The target is the laminin G-like domain of human contactin-associated protein-like 2.

Target sequence: NAASFPNPSSYLHFSTFQGETSADISFYFKTLTPWGVFLENMGKEDFIKLELKSATEVSFSFDVGNGPVEIVVRSPTPLNDDQWHRVTAERNVKQASLQVDRLPQQIRKAPTEGHTRLELYSQLFVGGAGGQQGFLGCIRSLRMNGVTLDLEERAKVTSGFISGC

Starting nanobody, numbered sequentially along the chain: DVQLVESGGGLVQPGGSLRLSCAASGFTSDLILMGWFRQAPGKEREFIGSIFITNGNKFYAVSEKGRFTISRDNSKNTLYLQMNSLRPEDTAVYYCAAYVLDSSDELKSYWGQGTLVTVSS

Predicted starting complex, target first:
Amino acid sequence: NAASFPNPSSYLHFSTFQGETSADISFYFKTLTPWGVFLENMGKEDFIKLELKSATEVSFSFDVGNGPVEIVVRSPTPLNDDQWHRVTAERNVKQASLQVDRLPQQIRKAPTEGHTRLELYSQLFVGGAGGQQGFLGCIRSLRMNGVTLDLEERAKVTSGFISGC
Amino acid sequence: DVQLVESGGGLVQPGGSLRLSCAASGFTSDLILMGWFRQAPGKEREFIGSIFITNGNKFYAVSEKGRFTISRDNSKNTLYLQMNSLRPEDTAVYYCAAYVLDSSDELKSYWGQGTLVTVSS
């Protein structure tokens, strides 16, 4: 179950992510660019975002109202090598983590005080939310909190240039 | 069929310069992005830099720090890699890669055969 993102300003959208107290996100990506937004969902001031920040860095960031938290996994080799790479991101009220392929998992503990609920209201955007540097490449097997998103079906019914890989 | 053909590799002394070319042909749809990669013996493939065809924006691996410059000739769909201040650790096979949007709106990647660059005294 895969979608091709042939234009960095194109994206797929889904219902708002239901991840107020926990997130369990996994997917594979393949790209030739050293950047890309895999997914993003916004609220009033809250957000959750996964992206390729450079040829070697994947970032998981979110804000539950205490200010942004970012977790970065750095790869010793380029991730924009036209090969599939697996991303796993998790969050609960106590901590968040990010893993890419078999690289060491990175973990960030939650603050002991403050907000703990991720309050989102926009649609979930896969491949960015428009603009010039969303995502160019392929995403497959996107799972969010036990639900596999049907990328192939959504690509087939979304006007534009997104199709299988 | 889309083909990418690299040329310009060869033997060069440390501190020297070399210009590689990648000629793209055989596509019937839009060429979206072209880029350069390299692979030294026994090592993983490395990203060097890429260029968006639609707006000319360039992106370089941080490790190259201005020694390498990507350019292209729109009229011939040819990508160039100018390499300056070459070092023995730049010895590698250099590959061109491209994204092409085909007639069924599928984004496809293509790779050239590579051209060998050897930097030694």

All structures and outcomes here are computed, so statements about binding describe predicted interface quality, untested by experiment.

## Mutant 1: F59R and D105L

F59R in CDR2 and D105L in CDR3 together make predicted affinity much lower. In the starting design, our current lead, Phe59 rests against the target's Pro34, Trp35 and Gln133, and Asp105 against its Phe161. A charged arginine may suit the proline and tryptophan surface poorly, but the mutant cannot be placed reliably, and either mutation could be responsible.

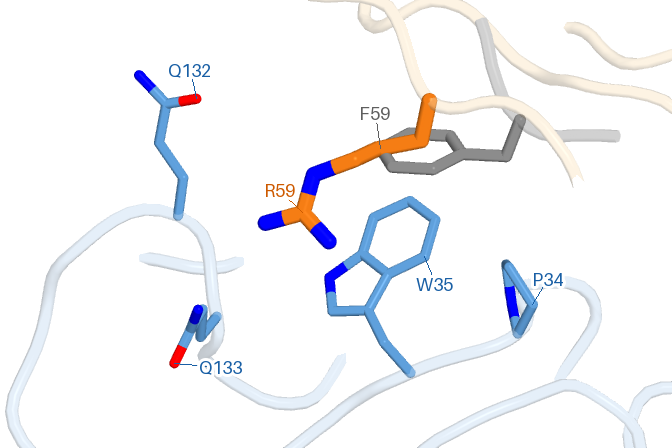
F59R, with the old side chain in gray, the new one in orange, and target Pro34, Trp35, Gln132 and Gln133 in blue. Only one of the repeated predictions is pictured each time, with dashes for its possible hydrogen bonds; some don't hold up in repeat predictions, and the text doesn't count them.

## Mutant 2: L107H and S109H

With L107H and S109H, both in CDR3, predicted affinity falls sharply. The lead's Leu107 contacts target Pro6 and Leu136, while its Ser109 hydrogen-bonds to target Asp82. Histidine adds polarity at the first site and bulk at the second, though no dependable model of the complex shows which matters.

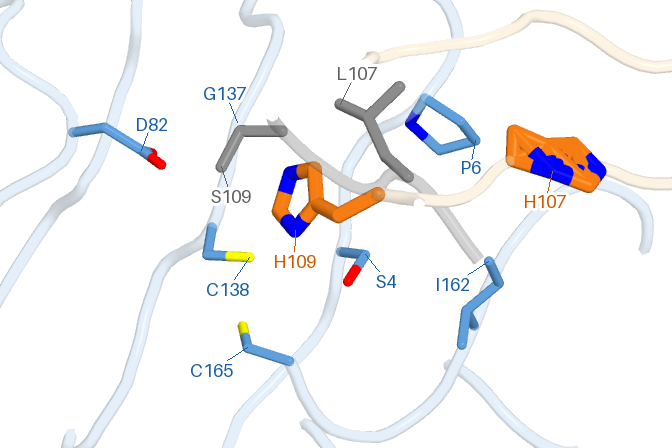
L107H and S109H with target residues including Pro6, Asp82 and Ile162.

## Mutant 3: Y99L

Y99L in CDR3 leaves predicted affinity about the same. Tyr99 lies against target Thr31, Leu32 and Leu136 and hydrogen-bonds to the Leu32 backbone. Leucine gives up Thr31 and that bond but still reaches both target leucines, while neighboring CDR3 contacts shift. This suggests that hydrophobic packing does much of the work here. The mutation is not kept.

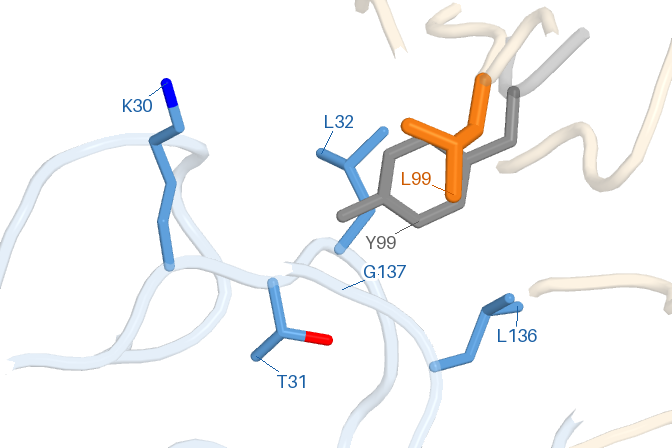
Y99L beside target Thr31, Leu32 and Leu136.

## Mutant 4: A98D

Predicted affinity is essentially unchanged by A98D in CDR3, and the lead stands. Ala98 only grazes target Leu32, and the aspartate finds no consistent partner. The nanobody docks differently, however, so this says little about whether the original arrangement tolerates a charge here.

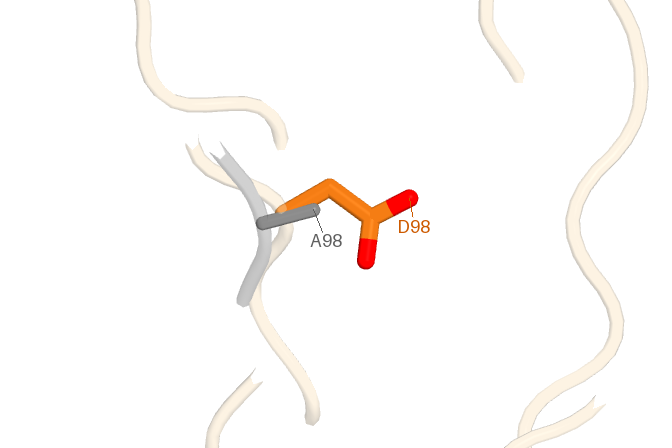
A98D, with the old binder overlaid on the new pose and no target residue near enough to draw.

## Mutant 5: Y99I and L107Y

Combining Y99I and L107Y in CDR3 gives much lower predicted affinity. In the lead, both positions touch target Leu136. A branched isoleucine and a larger tyrosine might fit badly around that shared partner, but the mutant has no trustworthy placement in which to check.

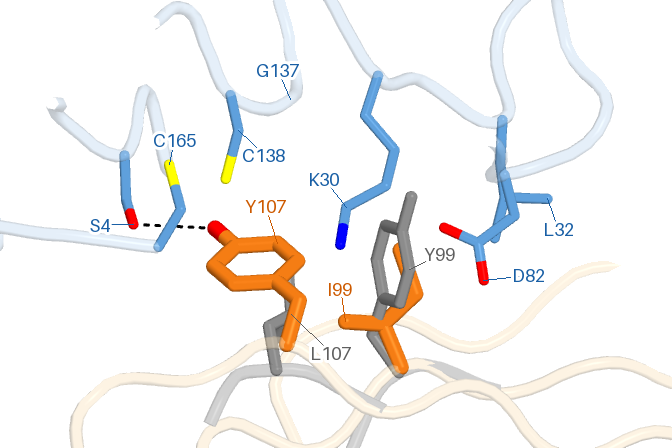
L107Y and Y99I, with the old binder overlaid on the new pose, near target Lys30, Leu32 and Asp82.

## Mutant 6: Y99S and D105F

The CDR3 pair Y99S and D105F lowers predicted affinity. Serine is probably too small to cover target Leu32 and Leu136 as Tyr99 does, while phenylalanine puts a ring where Asp105 meets target Phe161. The new contacts are uncertain, and the two effects cannot be separated.

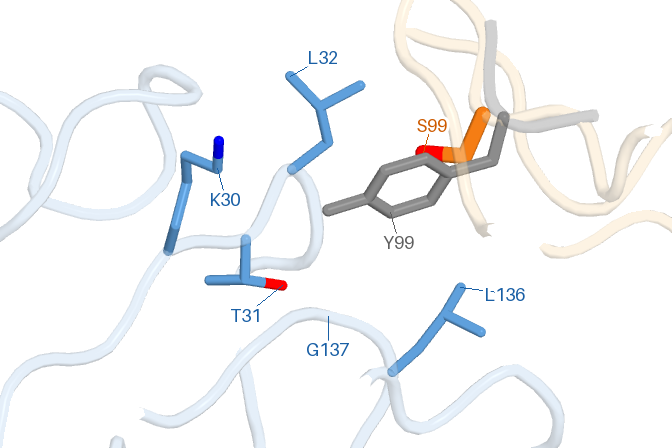
Y99S beside target Thr31, Leu32 and Leu136.

## Mutant 7: F59M

F59M in CDR2 makes no appreciable difference to predicted affinity and is not adopted. Methionine retains the contacts with target Pro34 and Trp35 and loses Gln133. A flexible hydrophobic side chain apparently can stand in for the ring.

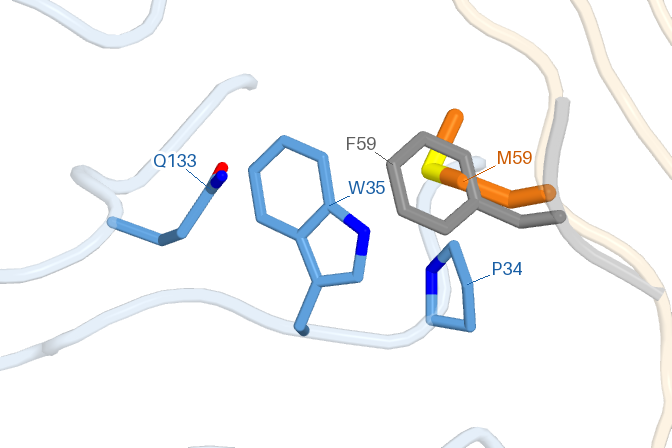
F59M with target Pro34, Trp35 and Gln133.

## Mutant 8: S109R

Predicted affinity is much lower with S109R in CDR3. Ser109 hydrogen-bonds to target Asp82, so one might expect arginine to form a salt bridge, yet no convincing complex emerges. The likely explanation is that the site has room for a short donor but not a long one.

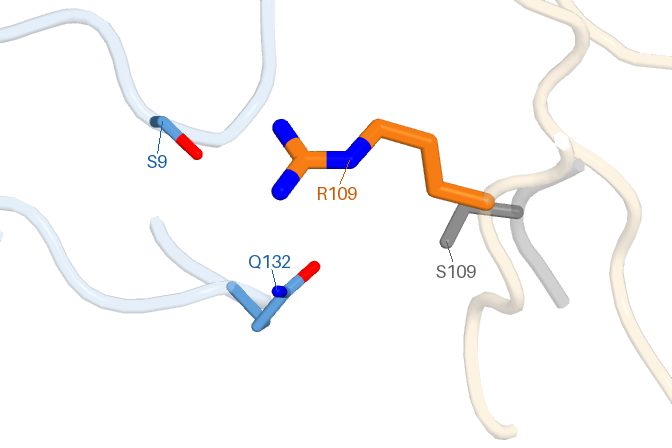
S109R, with the old binder overlaid on the new pose, near target Ser9 and Gln132.

## Mutant 9: E106R

E106R in CDR3 raises predicted affinity, and this mutant becomes the current lead. Glu106 only brushes target Ser163 and Cys165. Arginine lies along target Ile162 and Cys165 and hydrogen-bonds to the Ser163 backbone, although binder Leu33 loses target Leu136. The gain could come from the new contacts or from removing a negative charge near the end of the target chain.

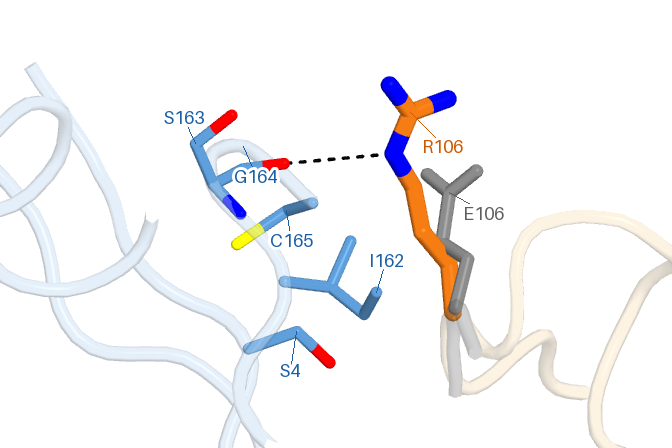
E106R beside target Ser4, Ile162, Ser163, Gly164 and Cys165.

## Mutant 10: F59G and L107H

Adding F59G in CDR2 and L107H in CDR3 to the new lead lowers predicted affinity greatly. Glycine removes the side chain that meets target Trp35 and Gln133, and histidine replaces a leucine seated against target Pro6, Leu136 and Gly137. Both plausibly cost hydrophobic packing, though the mutant's position on the target is unresolved.

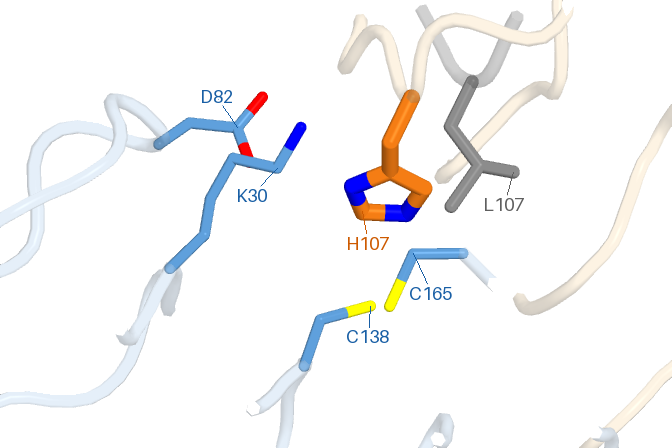
L107H, with the old binder overlaid on the new pose, near target Lys30, Asp82, Cys138 and Cys165.

## Mutant 11: Y99F and R106F

Y99F with R106F, both in CDR3, yields far lower predicted affinity. Phenylalanine lacks the donor groups of Tyr99 and Arg106, residues that bond to the target backbone at Leu32 and Ser163, respectively. Since Y99L shed the first bond at no evident cost, that loss alone seems an unlikely cause. There is no reliable structure to settle the question.

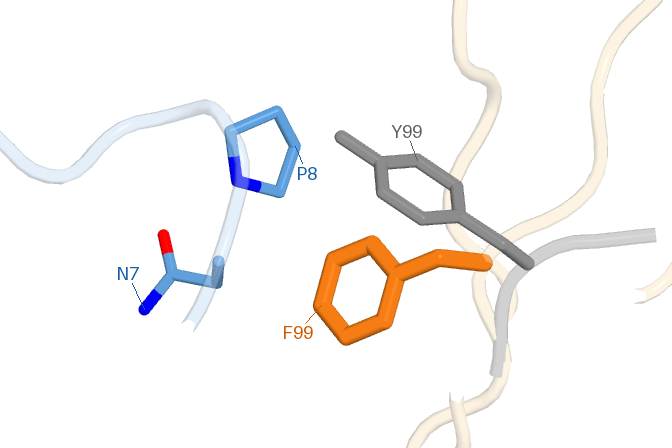
Y99F, with the old binder overlaid on the new pose, near target Asn7 and Pro8.

## Mutant 12: D102T

Predicted affinity drops with D102T in CDR3. Neither side chain consistently touches the target. Elsewhere, binder Phe47, Arg106 and Leu107 lose target Ala55, Cys165 and Leu136, respectively, while binder Arg45 and Leu33 gain target Asp81 and Leu136. An effect on loop shape is possible, but these mixed changes do not clearly explain the result.

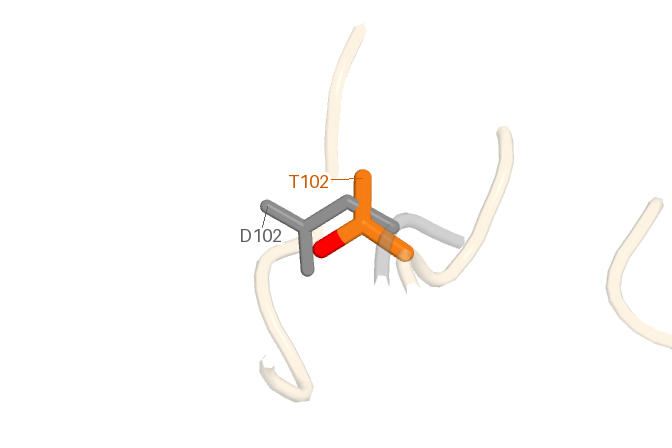
D102T, with no target residue near enough to draw.

## Mutant 13: A98V

With A98V in CDR3, predicted affinity stays roughly level, and the lead is retained. Valine, like alanine, only skims target Leu32, so the extra carbons appear to add little to the interface.

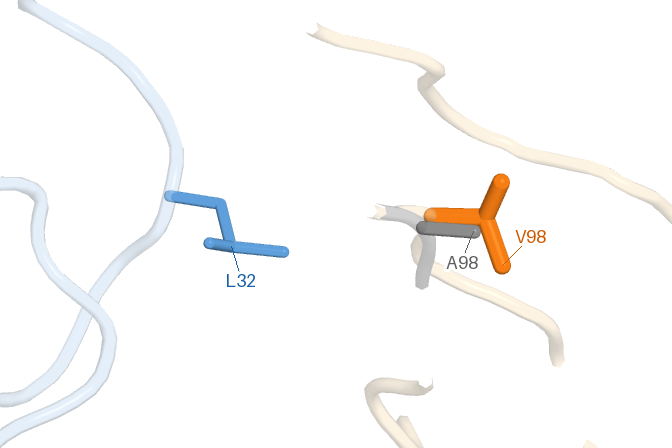
A98V beside target Leu32.

## Mutant 14: R106S

R106S in CDR3 has about the same predicted affinity as the lead, which keeps its arginine. Serine loses the bond to target Ser163 and the packing on Cys165, and scarcely reaches Ile162, while binder Leu33 regains target Leu136. The earlier gain may therefore owe more to removing glutamate than to arginine's particular contacts.

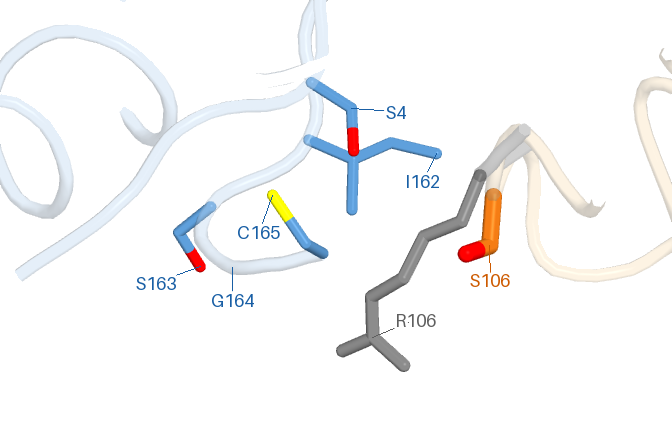
R106S beside target Ile162, Ser163 and Cys165.

## Mutant 15: F52W and S109N

F52W in CDR2 and S109N in CDR3 bring predicted affinity down steeply. In the lead, Phe52 sits against target Pro8 and Leu136, and Ser109 bonds to target Asp82. Both replacements are larger, so crowding is plausible, but the complex is too uncertain to show it.

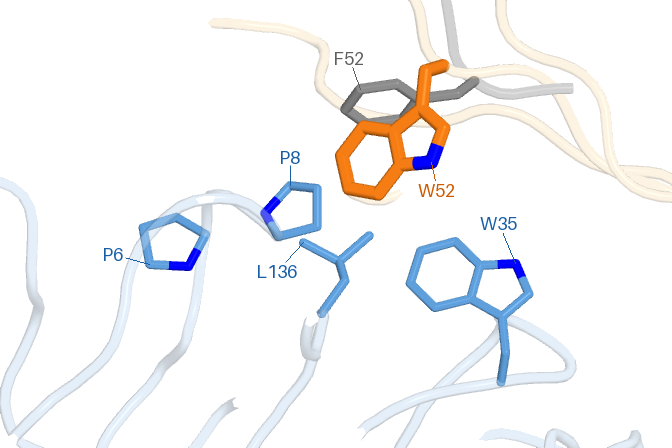
F52W with target Pro6, Pro8, Trp35 and Leu136.

## Mutant 16: L31I and F52I

L31I in CDR1 and F52I in CDR2 give much higher predicted affinity, and both join E106R in the current lead. Position 31 has no stable target contact before or after. Ile52 exchanges phenylalanine's partners, target Pro8 and Leu136, for Trp35. Meanwhile, binder Leu33 picks up target Leu32 and Leu136, and binder Tyr99 gains a hydrogen bond to target Asp82. A smaller residue at 52 may let its neighbors settle closer, though neither mutation is tested alone.

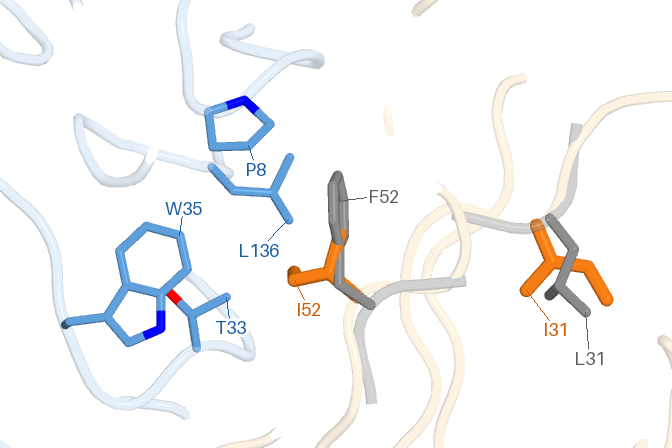
F52I and L31I with target Pro8, Thr33, Trp35 and Leu136.

## Mutant 17: I52L and D105G

Predicted affinity is higher with I52L in CDR2 and D105G in CDR3, and both are carried forward. Leu52 trades firm packing on target Trp35 for light touches on Pro8, Trp35 and Leu136. Position 105 remains marginal, with glycine grazing target Ile162 as well as Pro6, and framework Phe37 gains target Pro78. These contacts hardly explain the gain; glycine might relax the loop or remove an unhelpful charge.

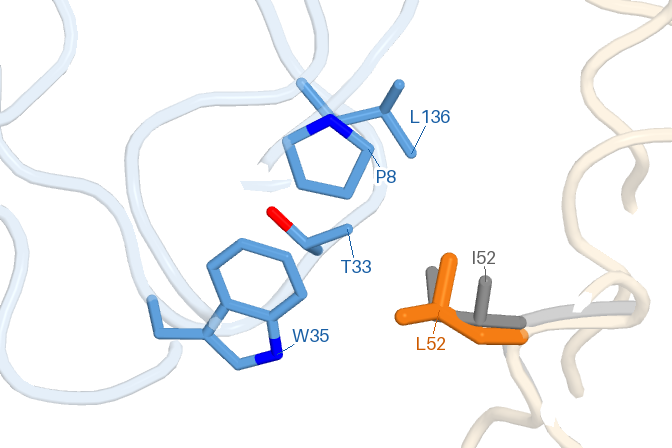
I52L with target Pro8, Thr33, Trp35 and Leu136.

## Mutant 18: I53V and D102T

I53V in CDR2 with D102T in CDR3 leaves predicted affinity about where it was, and neither is kept. Both positions stay off the interface. Binder Arg106 gains backbone bonds to target Gly164 and Cys165, perhaps offset by lost packing at binder Leu33, Phe37 and Phe59. The earlier cost of D102T is not apparent in this combination.

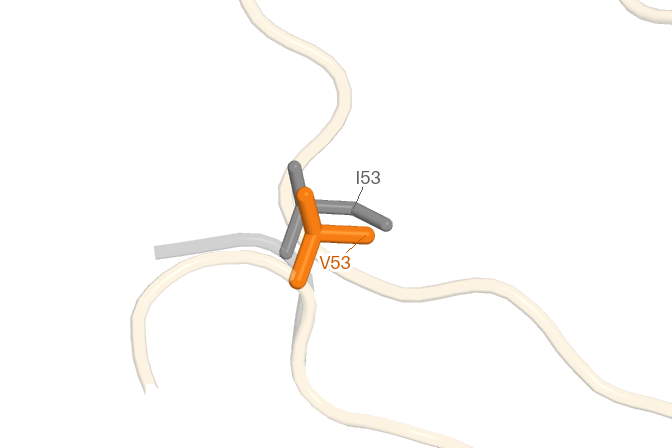
I53V, with no target residue near enough to draw.

## Mutant 19: R106Q

R106Q in CDR3 results in lower predicted affinity. Glutamine keeps target Ile162 and the Ser163 backbone bond, loses Cys165, and adds hydrogen bonds to target Ser4 and the Gly164 backbone. Elsewhere, binder Phe37 loses target Pro78, and binder Tyr99 and Ser109 no longer pack against target Asp82. The extra local bonds may come at the expense of the wider fit.

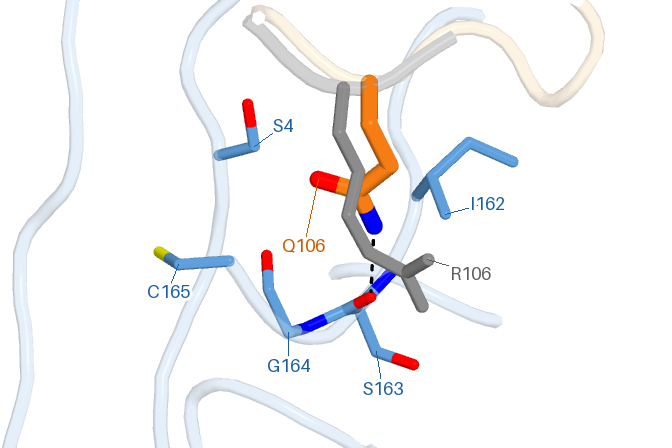
R106Q beside target Ser4, Ile162, Ser163, Gly164 and Cys165.

## The resulting design

The best design is mutant 17, which carries L31I, F52L, D105G and E106R. Its predicted affinity is much higher than that of the starting nanobody, and its interface is modelled with confidence.

Final sequence: DVQLVESGGGLVQPGGSLRLSCAASGFTSDIILMGWFRQAPGKEREFIGSILITNGNKFYAVSEKGRFTISRDNSKNTLYLQMNSLRPEDTAVYYCAAYVLDSSGRLKSYWGQGTLVTVSS

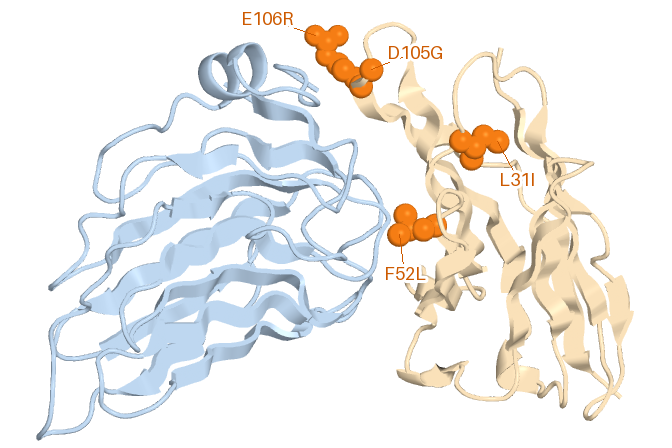
The whole final complex, with the target in pale blue, the binder in pale orange and the side chains that differ from the start as orange spheres.

## What this target wants

The predictions favor hydrophobic coverage of target Leu32 and Leu136, supplied by binder Ile32, Leu33, Ala97, Tyr99 and Leu107 along with framework Phe37 and Trp111. Framework Phe37 and Phe47 also cover target Pro78 and Asn80, and binder Phe59 covers target Pro34 and Trp35. Leucine can serve at 99 and methionine at 59, so neither site appears to require a ring. The framework's role is inferred from contacts alone.

Around this core, the models favor a small hydrogen-bond donor at binder position 109, facing target Asp82, and a medium aliphatic residue at 52. Arginine or serine suits 106, where glutamate and glutamine each fare worse than arginine. Support for the changes at 31, 52 and 105 comes only from paired mutations.

The clearest thing to avoid is arginine at 109, however tempting the nearby aspartate. Replacing Leu107 with a polar ring, enlarging 52, or stripping the hydrophobic side chain from 59 or 99 also accompanies lower predicted affinity, though always alongside a second mutation.